# A nanobody against the mRNA interferase HigB

The target was the mRNA interferase HigB from Desulfovibrionales, and the binder was a nanobody of 115 residues. All structures and changes in binding described here were predicted by computer, and none was measured in a laboratory.

Target sequence: MAGMNVLSRKTLNCYCEKYAEARGNLLAWYDLVSKKRYANHAELKKDFPSADHIGGTRYVFNIKGNNFRLIVWIRFEVGQMYVKWFGTHAEYDKIKAAEVPYDDPCH

Starting design: QVQLVESGGGLVQAGGSLRLSCAASGFTSNDWLGYWYRQAPGKEREWVAAIDPDGDETEYADSVKGRFTISRDNAKNTVYLQMNSLKPEDTAVYYCYVLDDREYWGQGTQVTVSA

Backbone model:
Amino acid sequence: MAGMNVLSRKTLNCYCEKYAEARGNLLAWYDLVSKKRYANHAELKKDFPSADHIGGTRYVFNIKGNNFRLIVWIRFEVGQMYVKWFGTHAEYDKIKAAEVPYDDPCH
Amino acid sequence: QVQLVESGGGLVQAGGSLRLSCAASGFTSNDWLGYWYRQAPGKEREWVAAIDPDGDETEYADSVKGRFTISRDNAKNTVYLQMNSLKPEDTAVYYCYVLDDREYWGQGTQVTVSA
Repeated sequence: MAGMNVLSRKTLNCYCEKYAEARGNLLAWYDLVSKKRYANHAELKKDFPSADHIGGTRYVFNIKGNNFRLIVWIRFEVGQMYVKWFGTHAEYDKIKAAEVPYDDPCH
Repeated sequence: QVQLVESGGGLVQAGGSLRLSCAASGFTSNDWLGYWYRQAPGKEREWVAAIDPDGDETEYADSVKGRFTISRDNAKNTVYLQMNSLKPEDTAVYYCYVLDDREYWGQGTQVTVSA
């Protein structure tokens, strides 16, 4: 139908509370991907040129310029995205992006 | 080695209920998304429901919303689909699907809803 199904709004809201300075940028990301269906990585890059494939089903987006990183599992065939991790660039440098588990920011 | 084994399918009258199970083995953690898909004869496979690793967030296709409930028991590495108020159009093979960094499919379980 209209756009990508993002799991979950609750997770995003908790990240917005944790990183208040990125709230507007993260919600703008959510709004864009919820309104447009992407069939593959190439289509995604047209709207998000800095989005990169990490490996497997993992993709990373730059949020608020280069200040924040958002790691998302994406299943293009069924139009689903799952938010795995969100944090500052400095925090991103300390993790293994290809392996980071679901962060669970609401707990 | 990862295995997904579905069970709980069968024949039921319209208005009835069934509970499907998907036993997921071979994962080293609970950090995976669980899904149910279904495929009716002569139709494309369609997404039915999804559940996050903690079981806190769920999503449903419009055609099943309010009638089906996906859940998981991480102590048993099992995903469930509770199907209530079943209709003949729910007749399909139901597939468990798990998304880690890779995709895993079960072999499916038949659900038949008679008028």

Residues are numbered sequentially along each chain, not by an antibody convention. The starting design lay across the target's strands. In CDR1, Asp31 formed a salt bridge with target Lys84 and a hydrogen bond to the backbone of target Tyr102, Leu33 rested on target Trp73 and Tyr82, and Tyr35 met target Gln80. Framework Tyr37 covered Val78 in a target helix.

In CDR2, Pro53 touched target Tyr82, Glu57 lay along target Ser8 and Lys10, and Glu59 leaned on target Leu7, while Asp54 sat near the like charge of target Asp104. In CDR3, Leu99 fitted among target Thr57, Trp73 and Arg75, and Asp101 and Glu103 paired with target Arg58 and Arg75, respectively. Each variant was made from the baseline, meaning the best design up to that point.

1. The first variant had tyrosine in place of Asp52, arginine in place of Leu99 and glutamate in place of Asp100. Leu99 had nestled against target Thr57, Trp73 and Arg75, while both aspartates only grazed the target. The predicted effect was strongly unfavorable for binding, and no reliable pose emerged. Arginine beside target Arg75 may have been repelled, although the three mutations could not be separated.

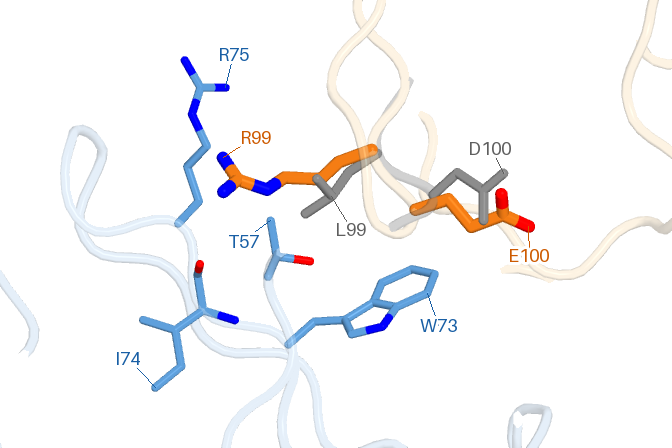
Arginine in place of Leu99 and glutamate in place of Asp100, overlaid on the baseline pose, with old side chains gray, new ones orange and target Thr57, Trp73 and Arg75 blue. Each close-up shows one of several predicted models, with close polar atoms joined by dashes; the text counts only contacts that most of the models share.

2. This variant carried tryptophan in place of Tyr35, glutamine in place of Asp52 and asparagine in place of Asp101. Tyr35 had met target Gln80, Asp52 had skimmed target Tyr82, and Asp101 had bonded to target Arg58 and Trp73. The variant showed greatly reduced predicted binding and could not be placed with confidence. Loss of the charge facing Arg58 was one plausible cause, and added bulk at position 35 another.

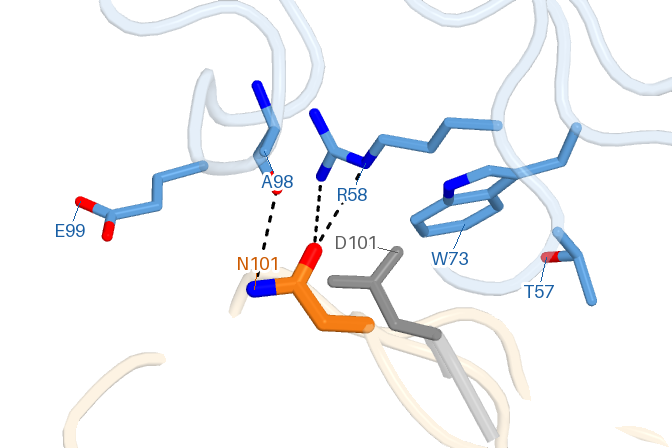
Asparagine in place of Asp101, with target Thr57, Arg58 and Trp73.

3. Next came leucine in place of Pro53, serine in place of Asp100 and glutamate in place of Asp101. Pro53 had touched target Tyr82, Asp100 had brushed target Thr57 and Trp73, and Asp101 had paired with target Arg58. Together the mutations raised the computed affinity, and all three entered the baseline. Leu53 reached target Tyr102 as well as Tyr82. Ser100 and Glu101 both lay against target Trp73 and made backbone hydrogen bonds to target Thr57, and the salt bridge survived. Binder Glu57 also gained hydrogen bonds to target Ser8 and Arg9. A closer fit of both loops probably helped, but no single mutation could be credited.

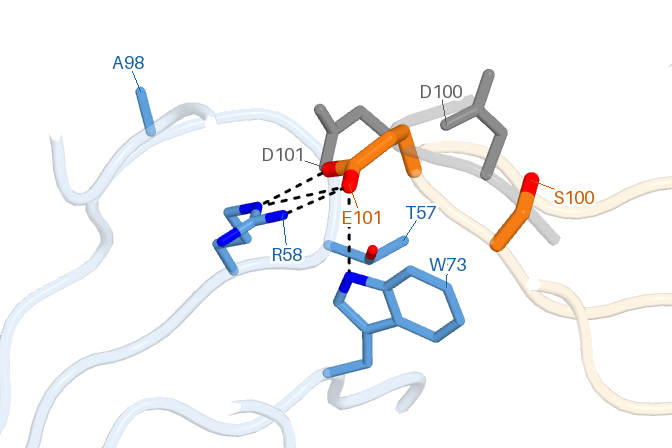
Glutamate in place of Asp101 and serine in place of Asp100, with target Thr57, Arg58 and Trp73.

4. Isoleucine was put in place of Asp31, the CDR1 partner of target Lys84. The outcome was a marked destabilization of the modelled complex, which had no dependable pose. A hydrocarbon side chain cannot form a salt bridge, so the lysine presumably lost a useful countercharge.

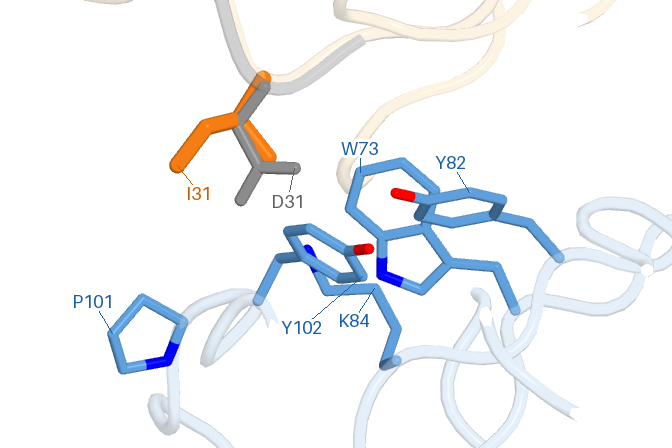
Isoleucine in place of Asp31, overlaid on the baseline pose, with target Tyr82, Lys84 and Tyr102.

5. Isoleucine in place of Ser100 altered a CDR3 residue that had rested on target Trp73 and bonded through its backbone to target Thr57. Assessed against the target, the variant gave a large loss in predicted affinity. Its placement was uncertain, but a bulky, branched side chain may have kept the loop from lying close.

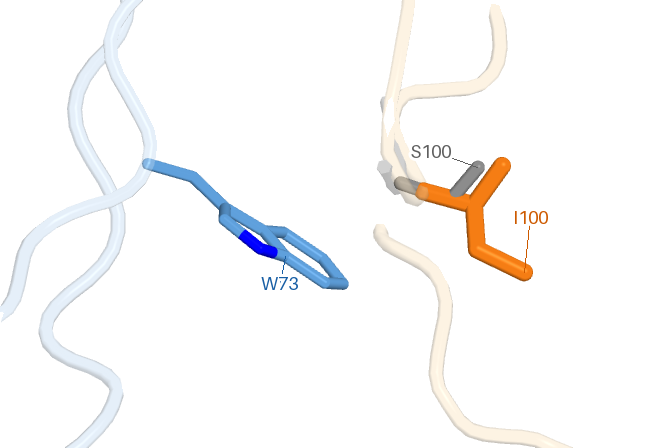
Isoleucine in place of Ser100, overlaid on the baseline pose, with target Trp73.

6. This variant combined serine in place of Asn30, aspartate in place of Ser100 and valine in place of Glu101. Asn30 had made no lasting contact, whereas the other two had engaged target Thr57 and Trp73, with Glu101 also bridging to Arg58. Judged against the baseline, the set conferred much diminished binding in the prediction. No trustworthy pose remained, and removal of the acid at position 101 was a likely contributor.

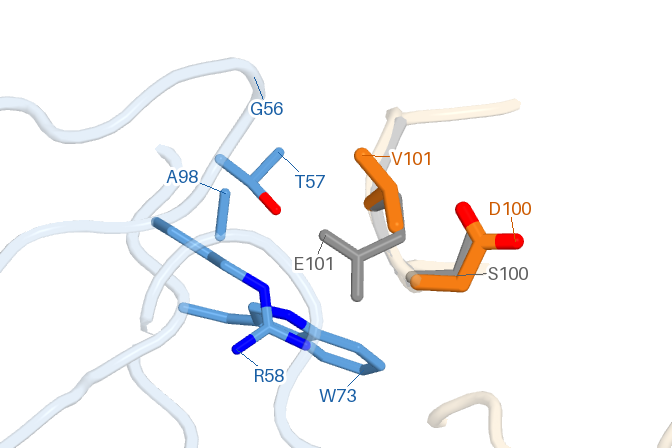
Valine in place of Glu101 and aspartate in place of Ser100, overlaid on the baseline pose, with target Thr57, Arg58 and Trp73.

7. Tyrosine was tried in place of Asp56, a CDR2 residue salt-bridged to target Lys10. The computed effect was highly unfavorable for binding. The tyrosine scarcely reached the lysine, and framework Trp47 lost contact with target Met1. A large ring may suit this polar site poorly, though the contacts did not explain so steep a fall.

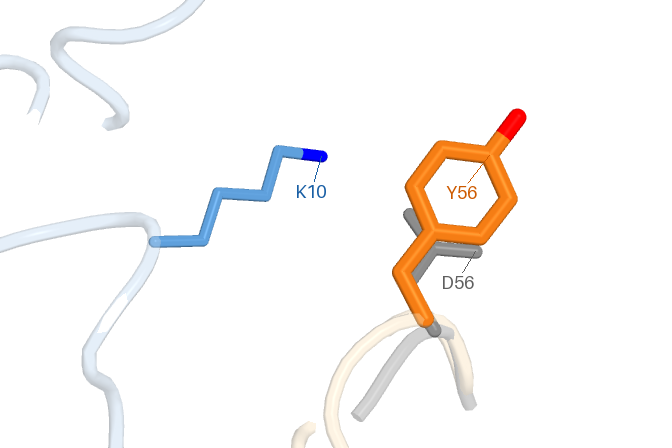
Tyrosine in place of Asp56, with target Lys10.

8. Threonine in place of Tyr35 changed the CDR1 residue lying on target Gln80. The variant showed reduced binding in the model. Threonine hardly met Gln80, binder Tyr37 lost its hydrogen bond to that residue, and binder Trp47 and Glu57 parted from target Met1 and Leu7, respectively. The tyrosine ring apparently filled space and steadied its neighbors.

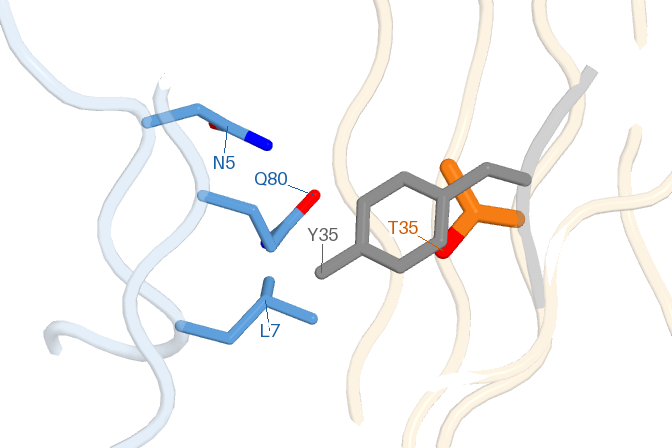
Threonine in place of Tyr35, with target Asn5, Leu7 and Gln80.

9. Tyrosine in place of Asp56 was paired with phenylalanine in place of Leu99. The aspartate had bridged to target Lys10, and the leucine had sat among target Thr57, Trp73 and Arg75. The pair sharply lowered the expected affinity and left the pose unresolved. Because the tyrosine had been damaging alone, little could be inferred about phenylalanine.

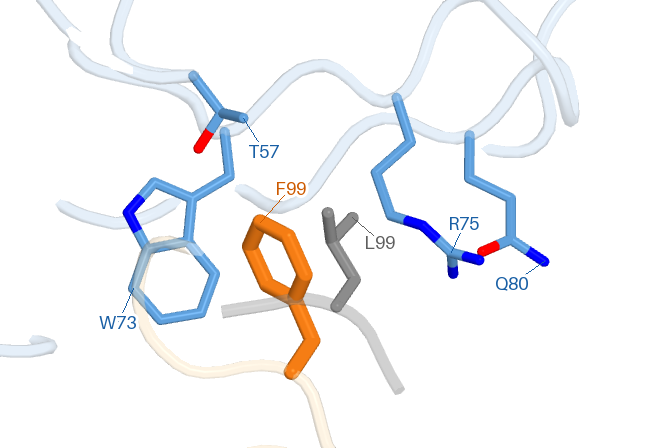
Phenylalanine in place of Leu99, with target Thr57, Trp73 and Arg75.

10. The mutations here were aspartate in place of Leu33, aspartate in place of Ser100 and leucine in place of Arg102. Leu33 had contacted target Leu7 and Tyr82, Ser100 had engaged target Thr57 and Trp73, and Arg102 had just reached target Thr57. The predicted outcome was a severely destabilized complex without a reliable geometry. Burying a charge at position 33 against a hydrophobic patch was probably costly, although it was not tested alone.

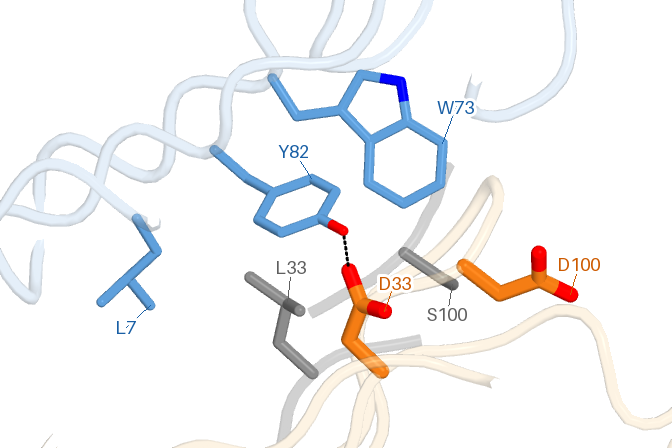
Aspartate in place of both Ser100 and Leu33, with target Leu7, Trp73 and Tyr82.

11. Histidine in place of Glu59 accompanied lysine in place of Glu101. Glu59 had leaned on target Leu7, and Glu101 had bonded to target Thr57, Arg58 and Trp73. Evaluated against the target, the variant suffered a large loss in computed affinity and had no credible pose. The charge reversal opposite Arg58 may have turned attraction into repulsion, while the histidine's share was unknown.

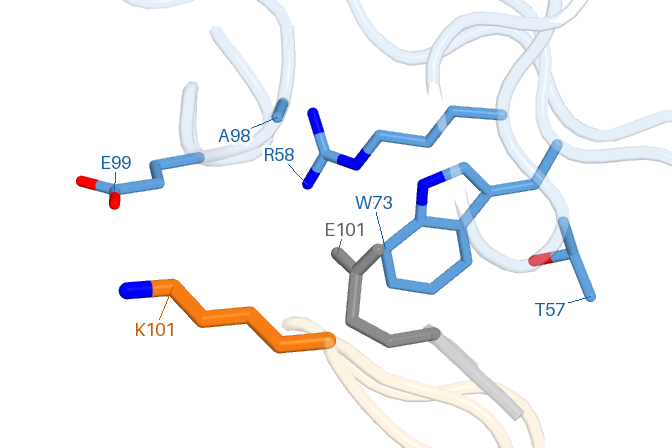
Lysine in place of Glu101, with target Thr57, Arg58 and Trp73.

12. This variant had proline in place of Asp31, glutamate in place of Ala50 and methionine in place of Glu59. Asp31 had paired with target Lys84, Ala50 had lightly touched target Asn5 and Leu7, and Glu59 had rested on that leucine. Relative to the baseline, the mutations conferred far weaker predicted binding, with no settled placement. Losing the salt bridge or crowding an acid against Leu7 could each have contributed.

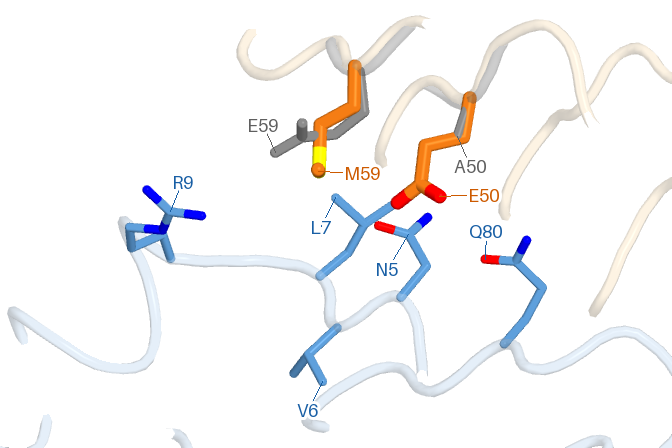
Methionine in place of Glu59 and glutamate in place of Ala50, overlaid on the baseline pose, with target Asn5 and Leu7.

13. Methionine was put in place of Leu33, which had lain against target Leu7 and Tyr82. The modelled effect was favorable for binding, and the variant became the baseline. Met33 kept both contacts and added target Trp73. Its flexible, nonpolar side chain probably followed the aromatic surface more closely.

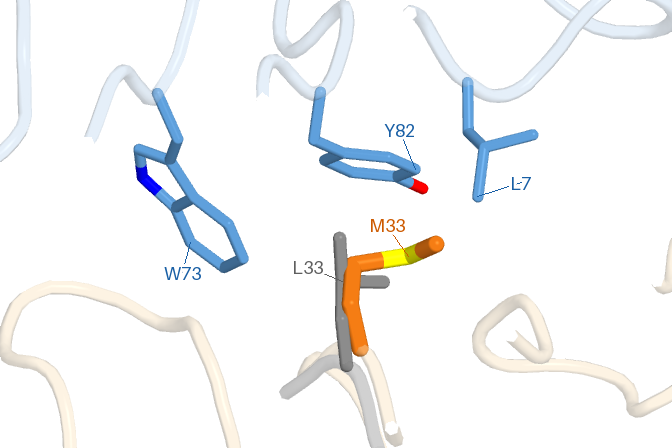
Methionine in place of Leu33, with target Leu7, Trp73 and Tyr82.

14. Serine in place of Asp56 and aspartate in place of Glu101 changed the partners of target Lys10 and Arg58, respectively. The variant showed essentially unchanged predicted binding and was not carried forward. Ser56 hydrogen-bonded to Lys10, Asp101 kept the bonds to target Thr57, Arg58 and Trp73, and binder Asp31 gained one to the backbone of target Tyr102. A small polar residue at 56 and either acid at 101 seemed adequate, unless opposing effects had cancelled.

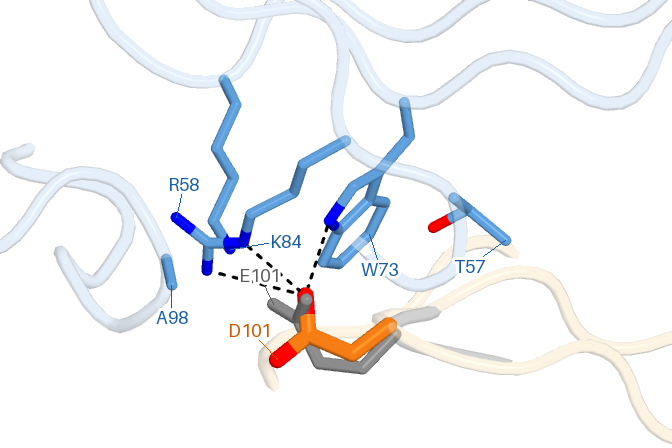
Aspartate in place of Glu101, with target Thr57, Arg58 and Trp73.

15. Isoleucine in place of Met33 came with threonine in place of Glu57. Met33 had covered target Leu7, Trp73 and Tyr82, and Glu57 had run along target Leu7 to Lys10, forming hydrogen bonds there. The two mutations raised the predicted affinity and joined the baseline. Ile33 retained Trp73 and Tyr82, binder Ala50 settled on Leu7, and binder Glu59 bonded to target Asn5. Yet the new threonine made only faint contact, and binder Asp54 and Asp56 lost their salt bridges to Lys10. The contacts did not readily explain the gain, nor show which mutation supplied it.

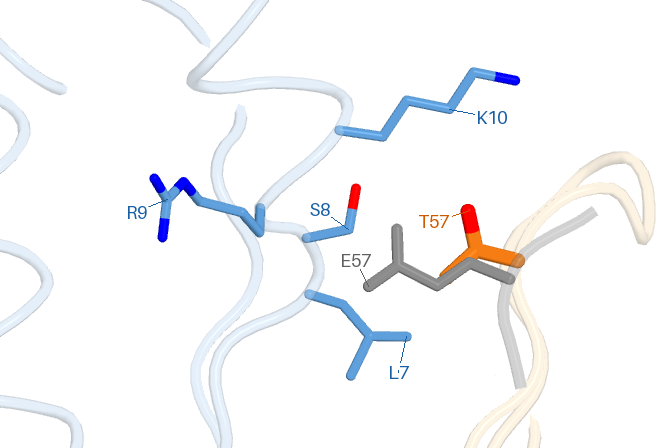
Threonine in place of Glu57, with target Leu7, Ser8, Arg9 and Lys10.

16. CDR2 received glutamate in place of Leu53 and valine in place of the binder's Thr57. The leucine had rested on target Tyr102, and the threonine had grazed target Ser8 and Lys10. The computed outcome was a strongly destabilized complex. Glu53 still touched Tyr102 and bonded to target Tyr82, Val57 stayed peripheral, and binder Glu59 lost its bond to target Asn5. Stripping water from a carboxylate beside aromatic rings may have cost more than the new bond repaid, though valine could have shared the blame.

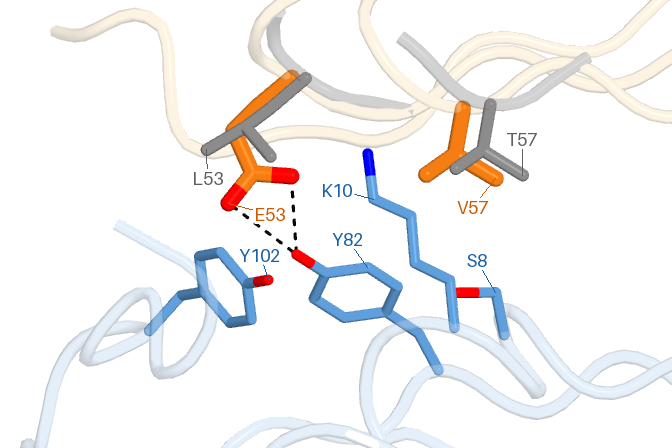
Glutamate in place of Leu53 and valine in place of binder Thr57, with target Ser8, Lys10, Tyr82 and Tyr102.

17. Threonine was tried in place of Ser100, whose backbone had bonded to target Thr57. Assessed against the target, the variant gave a loss in predicted affinity. Thr100 kept the bond and added contact with target Trp73, while binder Asp54 came near the like charge of target Asp104. As with isoleucine, branching close to the backbone may have hindered the loop's fit.

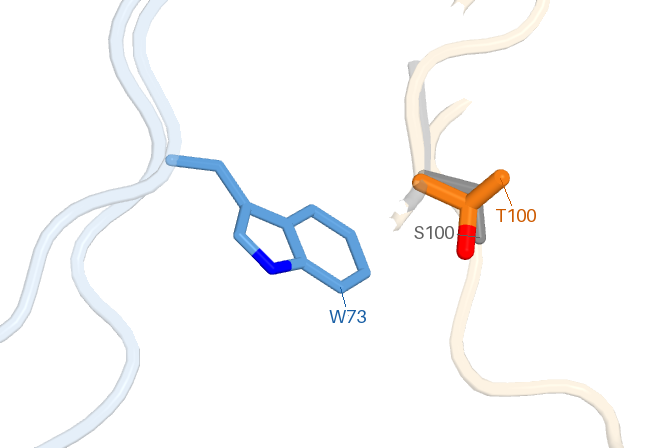
Threonine in place of Ser100, with target Trp73.

18. Tyrosine was put in place of both Leu99 and Glu101, which between them had engaged target Thr57, Arg58, Trp73 and Arg75. Judged against the baseline, the pair conferred greatly diminished binding in the model, and no convincing pose was found. Two large rings probably crowded this site, besides removing the charge that faced Arg58.

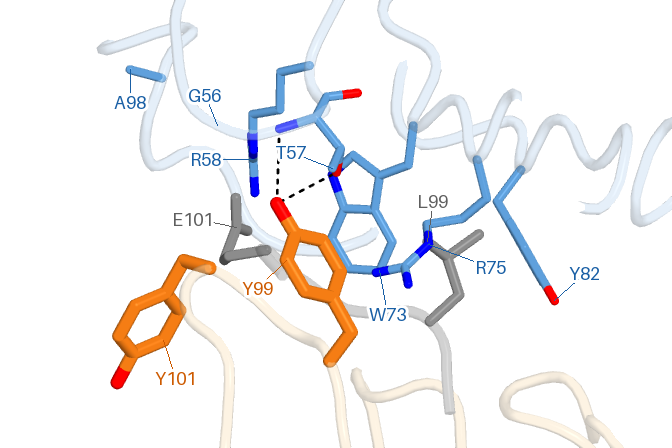
Tyrosine in place of both Glu101 and Leu99, with target Thr57, Arg58, Trp73 and Arg75.

19. Valine in place of Glu101 was examined alone, at the position that had bonded to target Thr57, Arg58 and Trp73. The predicted effect was strongly unfavorable for binding. Valine made only a backbone hydrogen bond to Arg58, and the pose shifted, with binder Tyr35 and Tyr37 leaving target Gln80 and Val78 for Tyr82 and Arg75. This suggested that the acid helped to orient the whole nanobody.

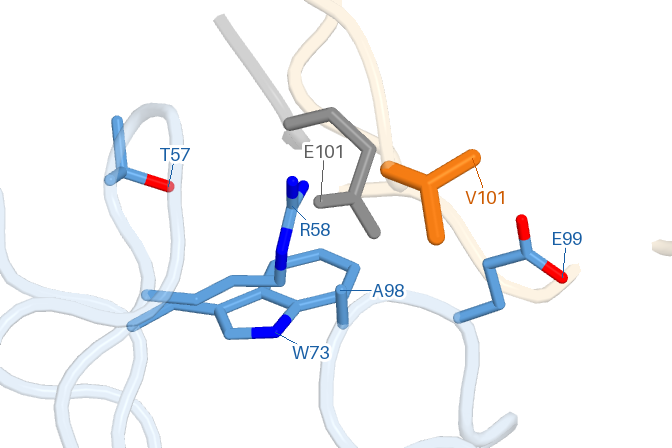
Valine in place of Glu101, with target Thr57, Arg58 and Trp73.

The best design overall was variant 15, whose predicted binding was far better than that of the start and whose interface was modelled with confidence. It carried isoleucine in place of Leu33, leucine in place of Pro53, threonine in place of Glu57, serine in place of Asp100 and glutamate in place of Asp101.

Final design: QVQLVESGGGLVQAGGSLRLSCAASGFTSNDWIGYWYRQAPGKEREWVAAIDLDGDTTEYADSVKGRFTISRDNAKNTVYLQMNSLKPEDTAVYYCYVLSEREYWGQGTQVTVSA

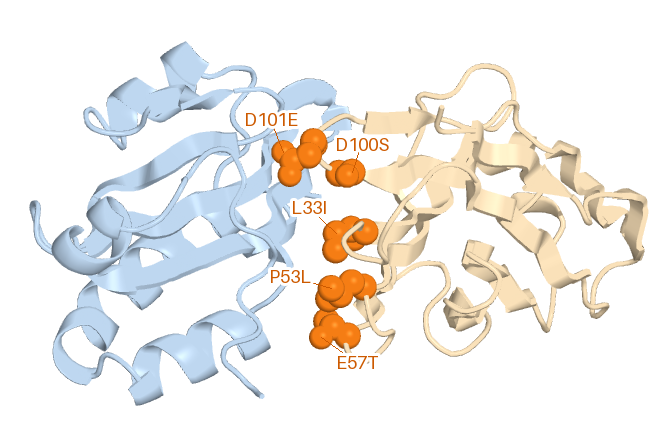
The whole final complex, with the target pale blue, the binder pale orange and the side chains that differ from the start as orange spheres.

Against this target, the predictions favored a nonpolar center flanked by acids. The center consisted of isoleucine or methionine at binder position 33, over target Trp73 and Tyr82, together with leucines at 53 and 99, although those two positions were never varied alone. Binder Tyr35 and Tyr37 extended the interface across target Gln80 and Val78. The best-supported acids were Asp31, facing target Lys84, and glutamate or aspartate at 101, facing target Arg58. Binder Glu103 paired with target Arg75 but went untested. At position 100, a small, unbranched serine was preferred.

The predictions argued against removing the acid at 31 or 101, placing a branched side chain at 100, shrinking Tyr35 or putting a large ring at 56. Less directly, from combined mutations, they disfavored charges at 33, 53 and 99. Salt bridges to target Lys10 appeared dispensable, and an added contact did not by itself mean better predicted binding.